# A nanobody against the UPF0303 protein N865_04600

The surface considered here lies on N865_04600, a UPF0303 protein from Actinomycetota. It consists of two helical stretches and an adjoining loop, with small and nonpolar side chains bordered by charged ones.

Target sequence: MSGRDVLDELVAQEERLVFDRFDEDTAWELGVALREAARSAGLPIAISIRRNRQRLFHAALPGSSADNEGWLARKSAVVDRYGQSSLRVGEQFRVDGKSFEADSRLDPAVFAAHGGAFPILLRGTGCIGTVAVSGLPQREDHRLVVETLEAFLAARA

Starting nanobody: QVQLVESGGGSVQAGGSLRLSCAASGYLSLIAAMGWFRQAPGKEREGVAALIRYLGSTYYADSVKGRFTVSLDNAKNTVYLQMNSLKPEDTALYYCAARKNVKGDLLDPEKYDYWGQGTQVTVSA

A model of the two together, with the target as the first chain:
């Protein structure tokens, strides 16, 4: 699968994984769905859901650590800035023959364009927050978030 | 709703190799682990190999360790069983299966929620 094919799929995810409503109860339910999926598979992750940078949900599973908090923050900062998933942002740089770290001109202590953070997209509005996980290889962090969102939104359709 | 479709079975002489494939479709977020099982005529279904999704941890029955390898292609949602150094004892109907959680023995067929139809492997002396 080429880098352009990967990027096309990442773009398509953001066109379809869109909420009609998102409030504090939605964040709780989504966070619980993520935690249950991770617990079922024994995954050593931490989870953060934020809206307008306000924490609405946080959970840590066994095997995660304070290092994961830094990754959650930096990946979420990318979503807040670009309105796109942290994997998509990083992939766009790579497809262009660049690296986020060298070419974005952003502080790597604050921003990490690595998979695992996804925009909370509200129909008619755009990105209002982030849902993020940390503790797996970056493409697996991203895949866990996306697959959970797909199931979550399908159950509420 | 998860569908599993096996392929790659066939006949081979002892010492040979085969690769089984299992294509998964449907609500894959329901799946914490996938495994391969086999059933020889007159015997009970037994666990062969299993893999935890996202982590990639693998588990094997003692009888196949070092000869069989389970792997997952995330892009194709396909789990593979590479079977090397095959013996006549490996002759069986091979099933792909998936489960919702990882509690208990990953090679216990009673713990699996979704099953394929099976693919035949025959190893001649």
């Amino acid at each position: 699968m080429s880098g352009r094919d990967v990027l096309d799929e990442l773009v398509a995810q953001e066109e379809r994984l869109v909420f009609d409503r998102f409030d504090e109860d939605t964040a709780w339910e989504l966070g619980v769905a993520l935690r249950e999926a991770a617990r079922s598979a024994g995954l050593p992750i931490a989870i953060s859901i934020r809206r307008n940078r306000q924490r609405l949900f946080h959970a840590a599973l066994p095997g995660s650590s304070a290092d994961n908090e830094g990754w959650l923050a930096r990946k979420s900062a990318v979503v807040d800035r670009y309105g796109q998933s942290s994997l998509r942002v990083g992939e766009q740089f790579r497809v262009d023959g660049k690296s986020f770290e060298a070419d974005s001109r952003l502080d790597p202590a604050v921003f990490a364009a690595h998979g695992g953070a996804f925009p909370i997209l509200l129909r008619g509005t755009g990105c209002i927050g982030t849902v993020a996980v940390s503790g797996l290889p970056q493409r697996e962090d991203h895949r866990l978030v996306v697959e959970t969102l797909e199931a979550f939104l399908a159950a509420r359709a | 709703q998860v569908q599993l479709v096996e392929s790659g079975g066939g006949s081979v002489q002892a010492g040979g190799s085969l690769r089984l494939s299992c294509a998964a479709s449907g609500y894959l977020s329901l799946i914490a682990a996938m495994g391969w099982f086999r059933q020889a005529p007159g015997k009970e279904r037994e666990g062969v190999a299993a893999l935890i999704r996202y982590l990639g941890s693998t588990y094997y029955a003692d009888s196949v360790k070092g000869r069989f390898t389970v792997s997952l292609d995330n892009a194709k949602n396909t789990v593979y069983l590479q079977m090397n150094s095959l013996k006549p004892e490996d002759t069986a109907l091979y099933y792909c299966a998936a489960r919702k959680n990882v509690k208990g023995d990953l090679l216990d067929p009673e713990k699996y929620d979704y099953w394929g139809q099976g693919t035949q492997v025959t190893v001649s002396a």

Numbering runs sequentially along each chain and follows no antibody scheme. At the outset, the binder's CDR1 and CDR3 meet target Ser40 and Ala41, while its CDR2 lies against target Leu43, Pro44, Arg143 and Leu144. Binder Arg53 forms a salt bridge with target Glu147, and binder Asn74, in the framework, hydrogen-bonds to target Glu140 and Arg143.

All structures and outcomes below come from a structural model and, though plausible, remain untested predictions. Each variant is built on and compared with the current lead, the best design up to that point.

## CDR1 and the neighbouring CDR2 ring

The first variant swaps alanine 32 to valine and tyrosine 54 to phenylalanine. Ala32 rests on target Ser40 and Ala41, while Tyr54 lies against target Leu43, Arg143 and Leu144 and hydrogen-bonds to Glu147. The modelled interaction gets weaker, and the starting design is kept. The model cannot place this variant reliably, and the effects of the two swaps cannot be separated here.

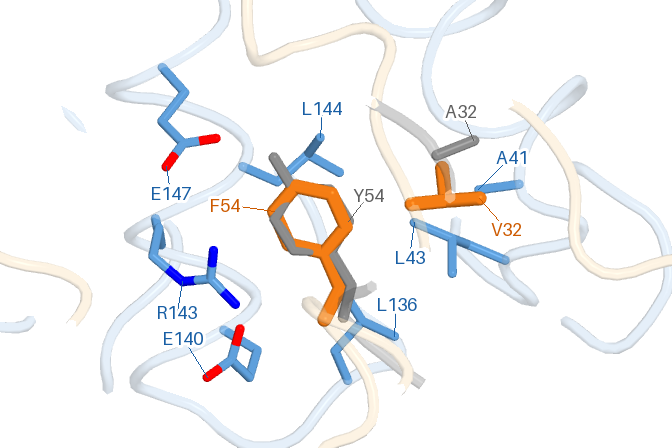
Alanine 32 to valine and tyrosine 54 to phenylalanine near target Ala41, Leu43 and Glu147, with old side chains gray, new ones orange and target residues blue. Each close-up shows one of several predicted models, with close polar atoms joined by dashes; the description keeps to bonds found in a majority of the models.

Two CDR1 swaps follow: tyrosine 27 to threonine and serine 29 to isoleucine. Tyr27 grazes target Ala154, and Ser29 contacts target Glu147. The modelled interaction becomes much stronger, making this the current lead. Thr27 brushes target Ala151, and Ile29 spreads across target Ala37, Glu147 and Thr148, although binder Ala32 loses touch with target Ser40. The larger nonpolar side chain at 29 plausibly fills space between the helices, but either swap may contribute.

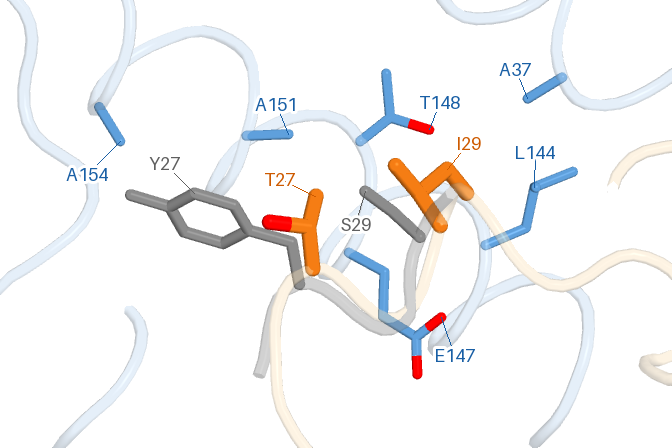
Tyrosine 27 to threonine and serine 29 to isoleucine beside target Ala37, Glu147, Thr148 and Ala151.

Threonine 27 to serine removes a methyl group from a residue that only skims target Ala151. The result is a weaker modelled interaction, so threonine stays. Ser27 has no lasting contact, while binder Ile29 picks up target Ala151 and binder Ala32 regains target Ser40. These contacts hardly explain the loss; the branched threonine may help shape the loop.

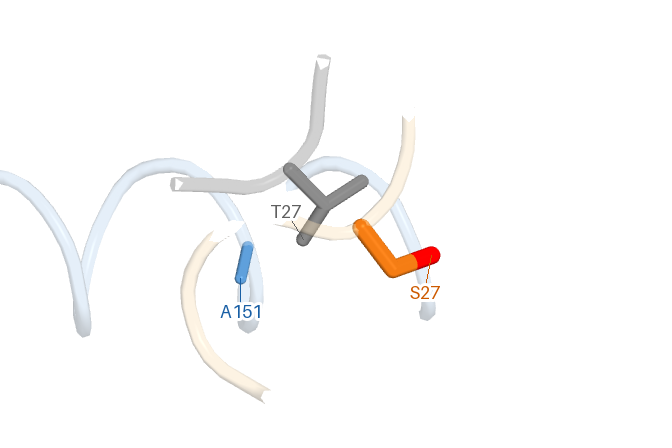
Threonine 27 to serine next to target Ala151.

The next variant combines alanine 32 to tyrosine with tyrosine 54 to valine. Ala32 sits on target Ala41, and Tyr54 covers target Leu43, Arg143, Leu144 and Glu147. The modelled interaction gets far weaker, and both swaps are dropped. No dependable binding geometry emerges. A ring may be too large at 32, valine too short at 54, or both.

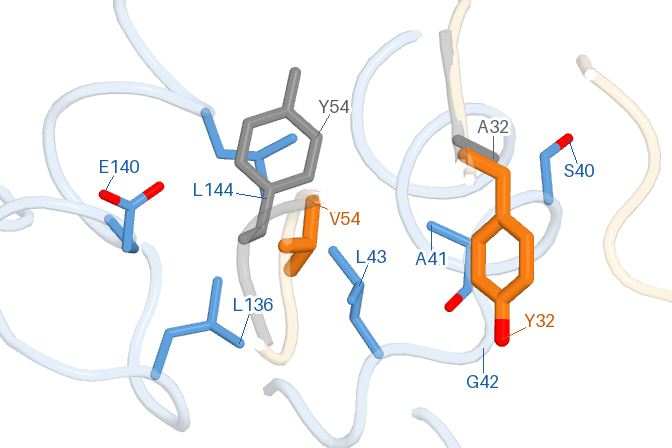
Alanine 32 to tyrosine and tyrosine 54 to valine, overlaid on the earlier design's pose near target Ala41, Leu43 and Leu144.

Isoleucine 29 to threonine is then paired with tyrosine 54 to phenylalanine. Ile29 touches target Ala37, Glu147 and Thr148, and Tyr54 hydrogen-bonds to the same glutamate. With this pair the modelled interaction weakens, leaving the current lead in place. Phe54 loses the hydrogen bond but adds contacts with target Leu136 and Glu140, whereas Thr29 reaches only Glu147. Thinner packing at 29 is one possible cause.

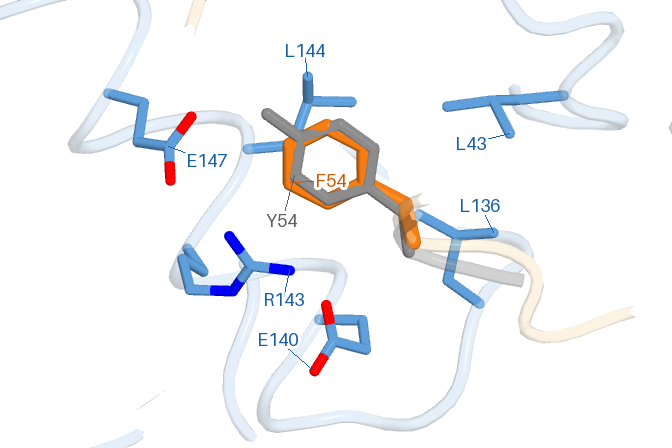
Tyrosine 54 to phenylalanine among target Leu43, Leu136, Leu144 and Glu147.

## The target loop and the Glu147 flank

Leucine 55 to lysine in CDR2 comes together with valine 102 to alanine in CDR3. Leu55 lies on target Pro44, while Val102 contacts target Ala41 and forms a backbone-to-backbone hydrogen bond with target Ser40. The modelled interaction is weaker, and neither swap is retained. Lys55 touches target Leu43 and Pro44 and hydrogen-bonds to the backbone of Gly42. Ala102 keeps valine's contacts, but binder Asn101 leaves target Ser40. The new hydrogen bond may not repay the cost of putting a charge on a nonpolar patch and trimming 102.

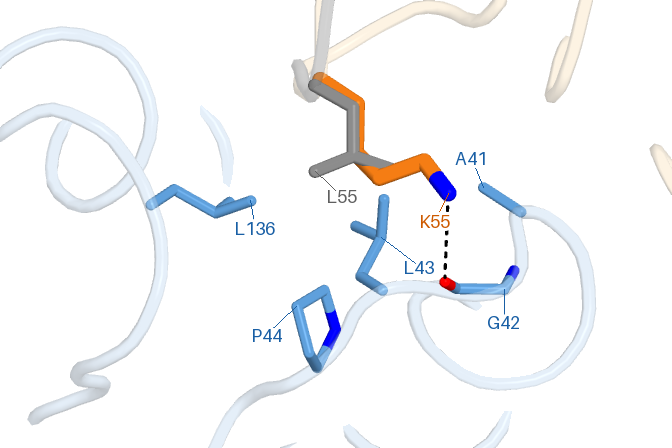
Leucine 55 to lysine beside target Gly42, Leu43 and Pro44.

Leucine 28 to alanine shortens a CDR1 residue that makes only glancing contact with target Glu147. This weakens the modelled interaction, so leucine remains. Ala28 still grazes Glu147, and binder Asn74 trades a backbone hydrogen bond with target Arg143 for another hydrogen bond to that residue. The contacts offer little explanation, though leucine may support the loop from within.

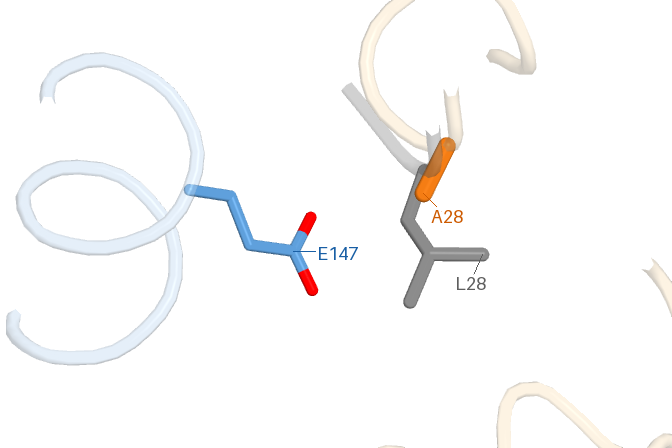
Leucine 28 to alanine near target Glu147.

Another variant swaps isoleucine 29 to leucine and tyrosine 54 to leucine. Both original residues touch target Glu147, with Ile29 also on target Ala37 and Thr148, and Tyr54 on target Leu43, Arg143 and Leu144. A much weaker modelled interaction follows, and the pair is discarded. The binder's position becomes uncertain. Since both new side chains are nonpolar, shape probably matters at one or both sites.

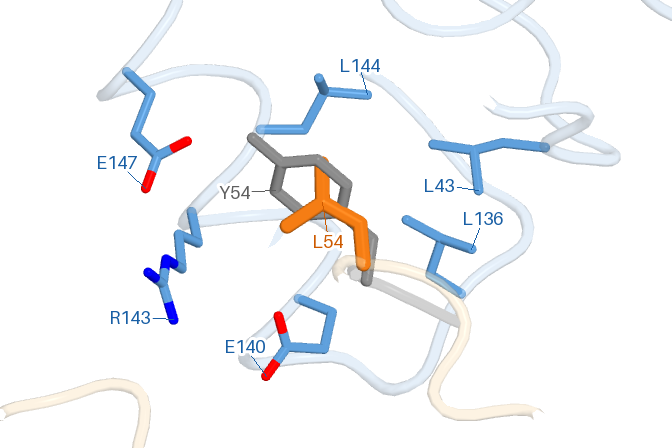
Tyrosine 54 to leucine among target Leu43, Arg143, Leu144 and Glu147.

Isoleucine 29 to arginine is tried with valine 102 to alanine, altering the residue on target Ala37, Glu147 and Thr148 and the one on target Ser40 and Ala41. The modelled interaction gets far weaker, so the current lead stands. No reliable complex is predicted. Arginine could in principle pair with Glu147, but it may be too long and polar for this space, and Ala102 may share responsibility.

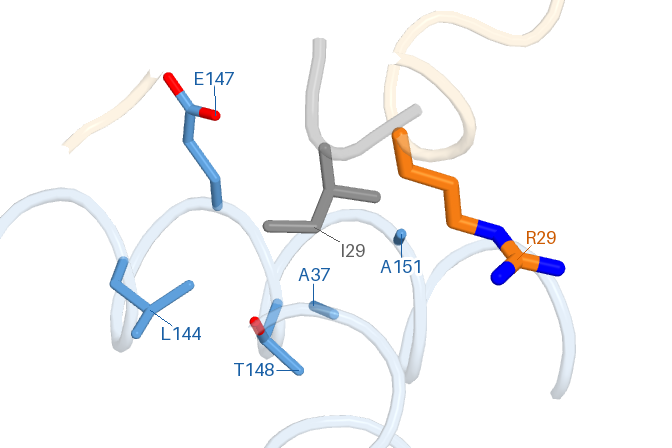
Isoleucine 29 to arginine near target Ala37, Glu147 and Thr148.

## CDR2 between the target helices

Tyrosine 54 to phenylalanine now appears alone, removing the hydroxyl from a ring that lies on target Leu43, Arg143 and Leu144 and hydrogen-bonds to Glu147. The modelled interaction gets stronger, and this variant becomes the current lead. Phe54 keeps the first three contacts and gives up Glu147, while binder Ile29 loses target Thr148. The leucine-lined site probably suits a nonpolar ring, with the hydrogen bond worth less than the cost of burying a hydroxyl.

This variant differs from the earlier Thr29 and Phe54 design only at 29, which identifies threonine as the liability there. It also casts suspicion on Val32 in the first variant, although that one had a different CDR1.

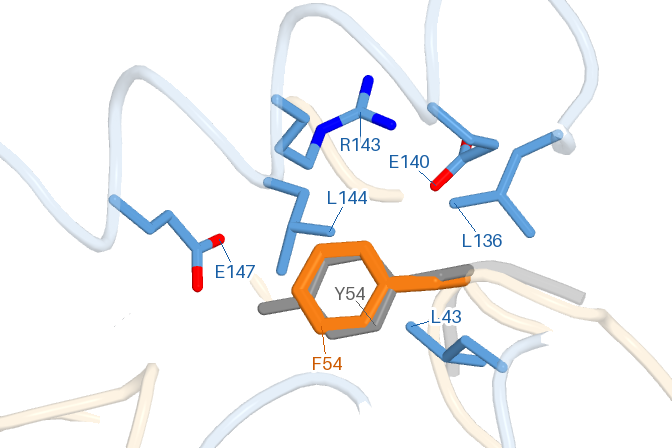
Tyrosine 54 to phenylalanine beside target Leu43, Arg143, Leu144 and Glu147.

Next come isoleucine 52 to arginine and serine 57 to lysine. Ile52 has only marginal contact with target Ala41, and Ser57 has no consistent partner. Together they make the modelled interaction stronger, and both enter the current lead. Arg52 hydrogen-bonds to the backbone of target Ala41 and Gly42, while Lys57 makes no persistent contact. Arginine suits the exposed carbonyls at a helix end and is the likelier contributor, but neither swap is tested alone.

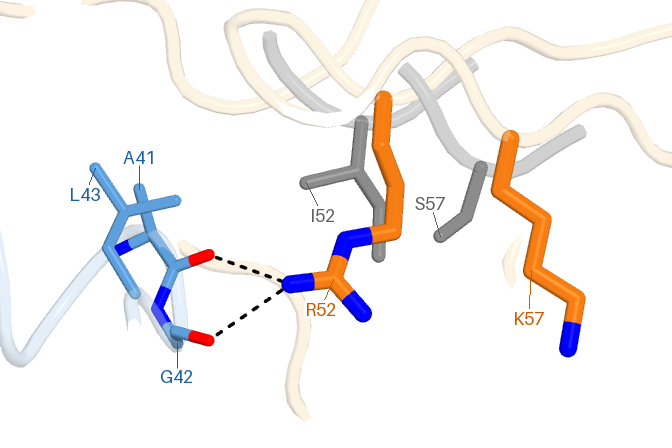
Isoleucine 52 to arginine and serine 57 to lysine, with target Ala41, Gly42 and Leu43.

## CDR3 and the CDR2 packing surface

Valine 102 to leucine lengthens the residue that rests on target Ala41 and bonds, backbone to backbone, with target Ser40. The modelled interaction gets weaker, and valine is kept. Leu102 still touches Ala41, but the hydrogen bond disappears. Valine and the smaller alanine both allow that bond, so leucine's bulk may push the backbones apart.

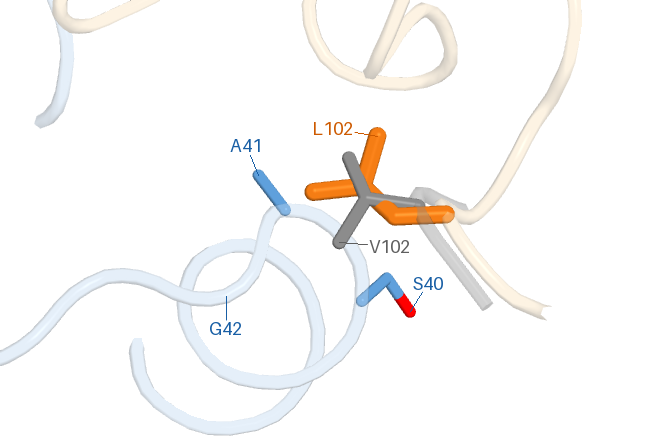
Valine 102 to leucine against target Ser40 and Ala41.

The following variant swaps phenylalanine 54 to isoleucine and valine 102 to proline. In the current lead, Phe54 contacts target Leu43, Leu136, Arg143 and Leu144, and Val102 holds target Ser40 and Ala41. The modelled interaction is much weaker, and neither swap survives. The model finds no convincing placement. Isoleucine lacks the ring's broad face, and proline restricts the backbone and has no amide hydrogen to donate, so either could be responsible.

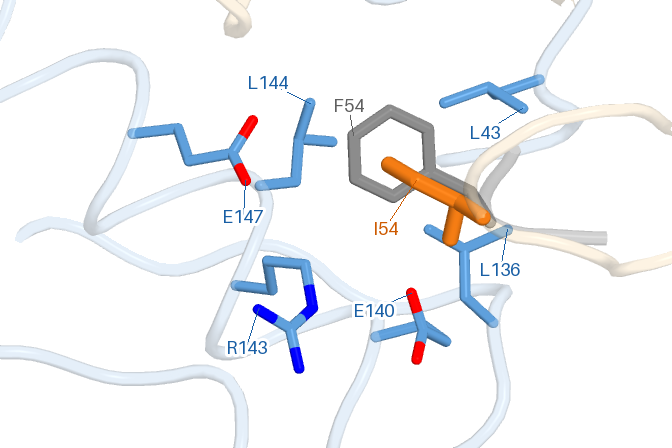
Phenylalanine 54 to isoleucine, superimposed on the earlier design's pose among target Leu43, Leu136 and Leu144.

Leucine 28 to phenylalanine accompanies phenylalanine 54 to threonine. Leu28 just reaches target Glu147, while Phe54 lies on the target's three leucines and Arg143. Here the modelled interaction becomes far weaker, and the current lead is unchanged. No trustworthy arrangement is found. A small polar residue probably leaves the leucine patch uncovered, although Phe28 may also disturb CDR1.

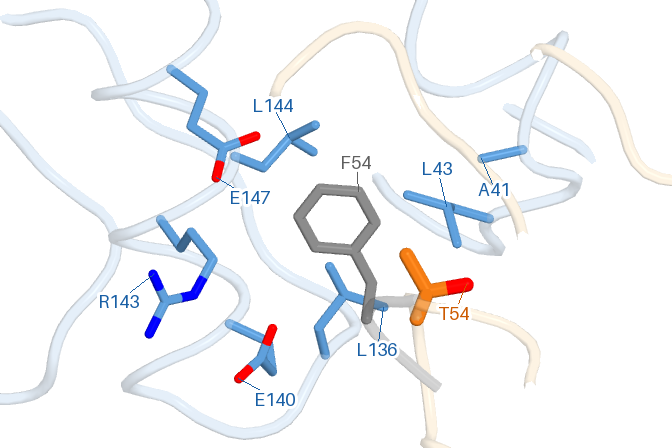
Phenylalanine 54 to threonine, overlaid on the earlier design's pose near target Leu43, Leu136 and Leu144.

Leucine 55 to valine is combined with asparagine 101 to tyrosine. Leu55 now covers target Leu43, Pro44 and Leu136, and Asn101 sits against target Ser40. These swaps leave the modelled interaction much weaker and are set aside. The binder has no well-defined position. Valine may fall short of the nonpolar patch, or tyrosine may crowd the helix.

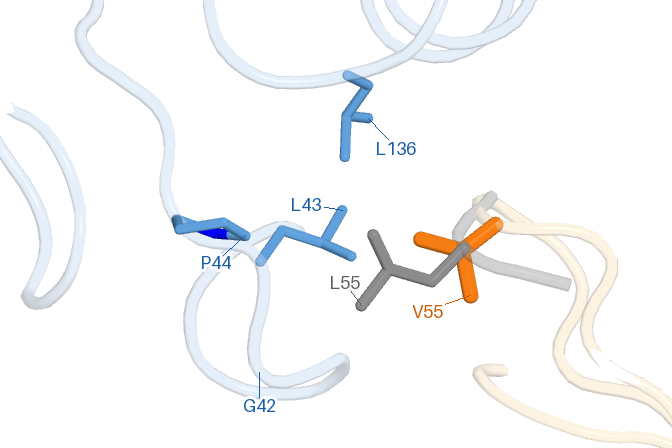
Leucine 55 to valine beside target Leu43, Pro44 and Leu136.

## Around the helix ending at Ala41

One variant swaps isoleucine 29 to histidine and arginine 52 to tyrosine. Ile29 contacts target Ala37 and Glu147, and Arg52 bonds to the backbone of target Ala41 and Gly42. The modelled interaction gets far weaker, so both original residues stay. The predicted complex is too uncertain to read. Histidine may fit poorly between the helices, and tyrosine cannot offer arginine's several hydrogen-bond donors.

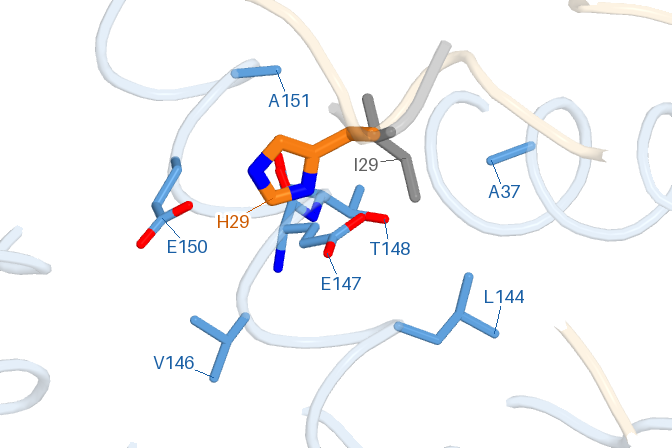
Isoleucine 29 to histidine, superimposed on the earlier design's pose near target Ala37, Glu147 and Thr148.

Leucine 28 to serine and alanine 32 to isoleucine change a residue skimming target Glu147 and one resting on target Ala41. The outcome is a much weaker modelled interaction, and the variant is not pursued. Its placement is unreliable. Crowding at 32 would agree with the valine and tyrosine variants, but shortening 28 has already proved costly on its own.

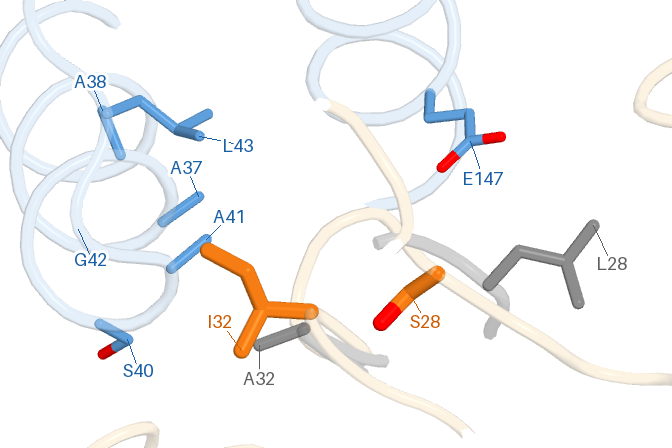
Leucine 28 to serine and alanine 32 to isoleucine, overlaid on the earlier design's pose near target Ser40, Ala41 and Glu147.

Asparagine 101 to glycine removes the side chain lying against target Ser40. The modelled interaction weakens, and asparagine is retained. Gly101 makes only faint contact with Ser40, so lost packing and a more flexible CDR3 are both plausible causes.

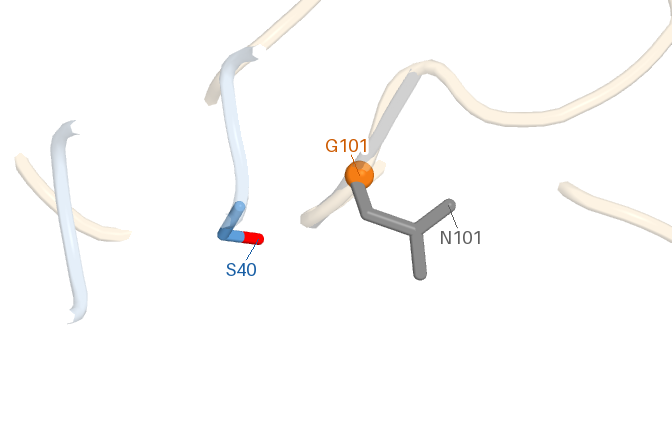
Asparagine 101 to glycine next to target Ser40.

## The interface as a whole

The best design overall carries Thr27, Ile29, Arg52, Phe54 and Lys57. Its modelled interaction is much stronger than that of the starting nanobody, and its interface is predicted with confidence.

Final nanobody: QVQLVESGGGSVQAGGSLRLSCAASGTLILIAAMGWFRQAPGKEREGVAALRRFLGKTYYADSVKGRFTVSLDNAKNTVYLQMNSLKPEDTALYYCAARKNVKGDLLDPEKYDYWGQGTQVTVSA

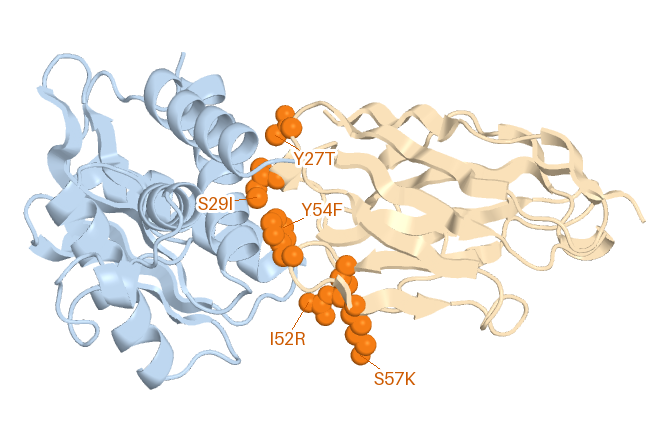
The whole final complex, with the target pale blue, the binder pale orange and side chains that differ from the start as orange spheres.

The predictions favor a nonpolar centre, with phenylalanine at binder position 54 on target Leu43, Leu136, Arg143 and Leu144, and leucine at 55 extending the coverage to target Pro44. Isoleucine at 29 suits the space between target Ala37 and Glu147. At the helix end, they favor alanine at 32, asparagine at 101 and a valine at 102 that permits the backbone bond to target Ser40, with arginine at 52, adopted alongside Lys57, reaching the target backbone. Binder Arg53 and Asn74 keep their polar contacts with target Glu147 and Glu140, though neither is varied.

The predictions argue against shortening binder Thr27, Leu28 or Asn101, placing threonine at 29, or lengthening 102 to leucine. On evidence from paired swaps only, they also discourage removing the ring at 54, enlarging 32, replacing Leu55, or putting bulky polar residues at 29.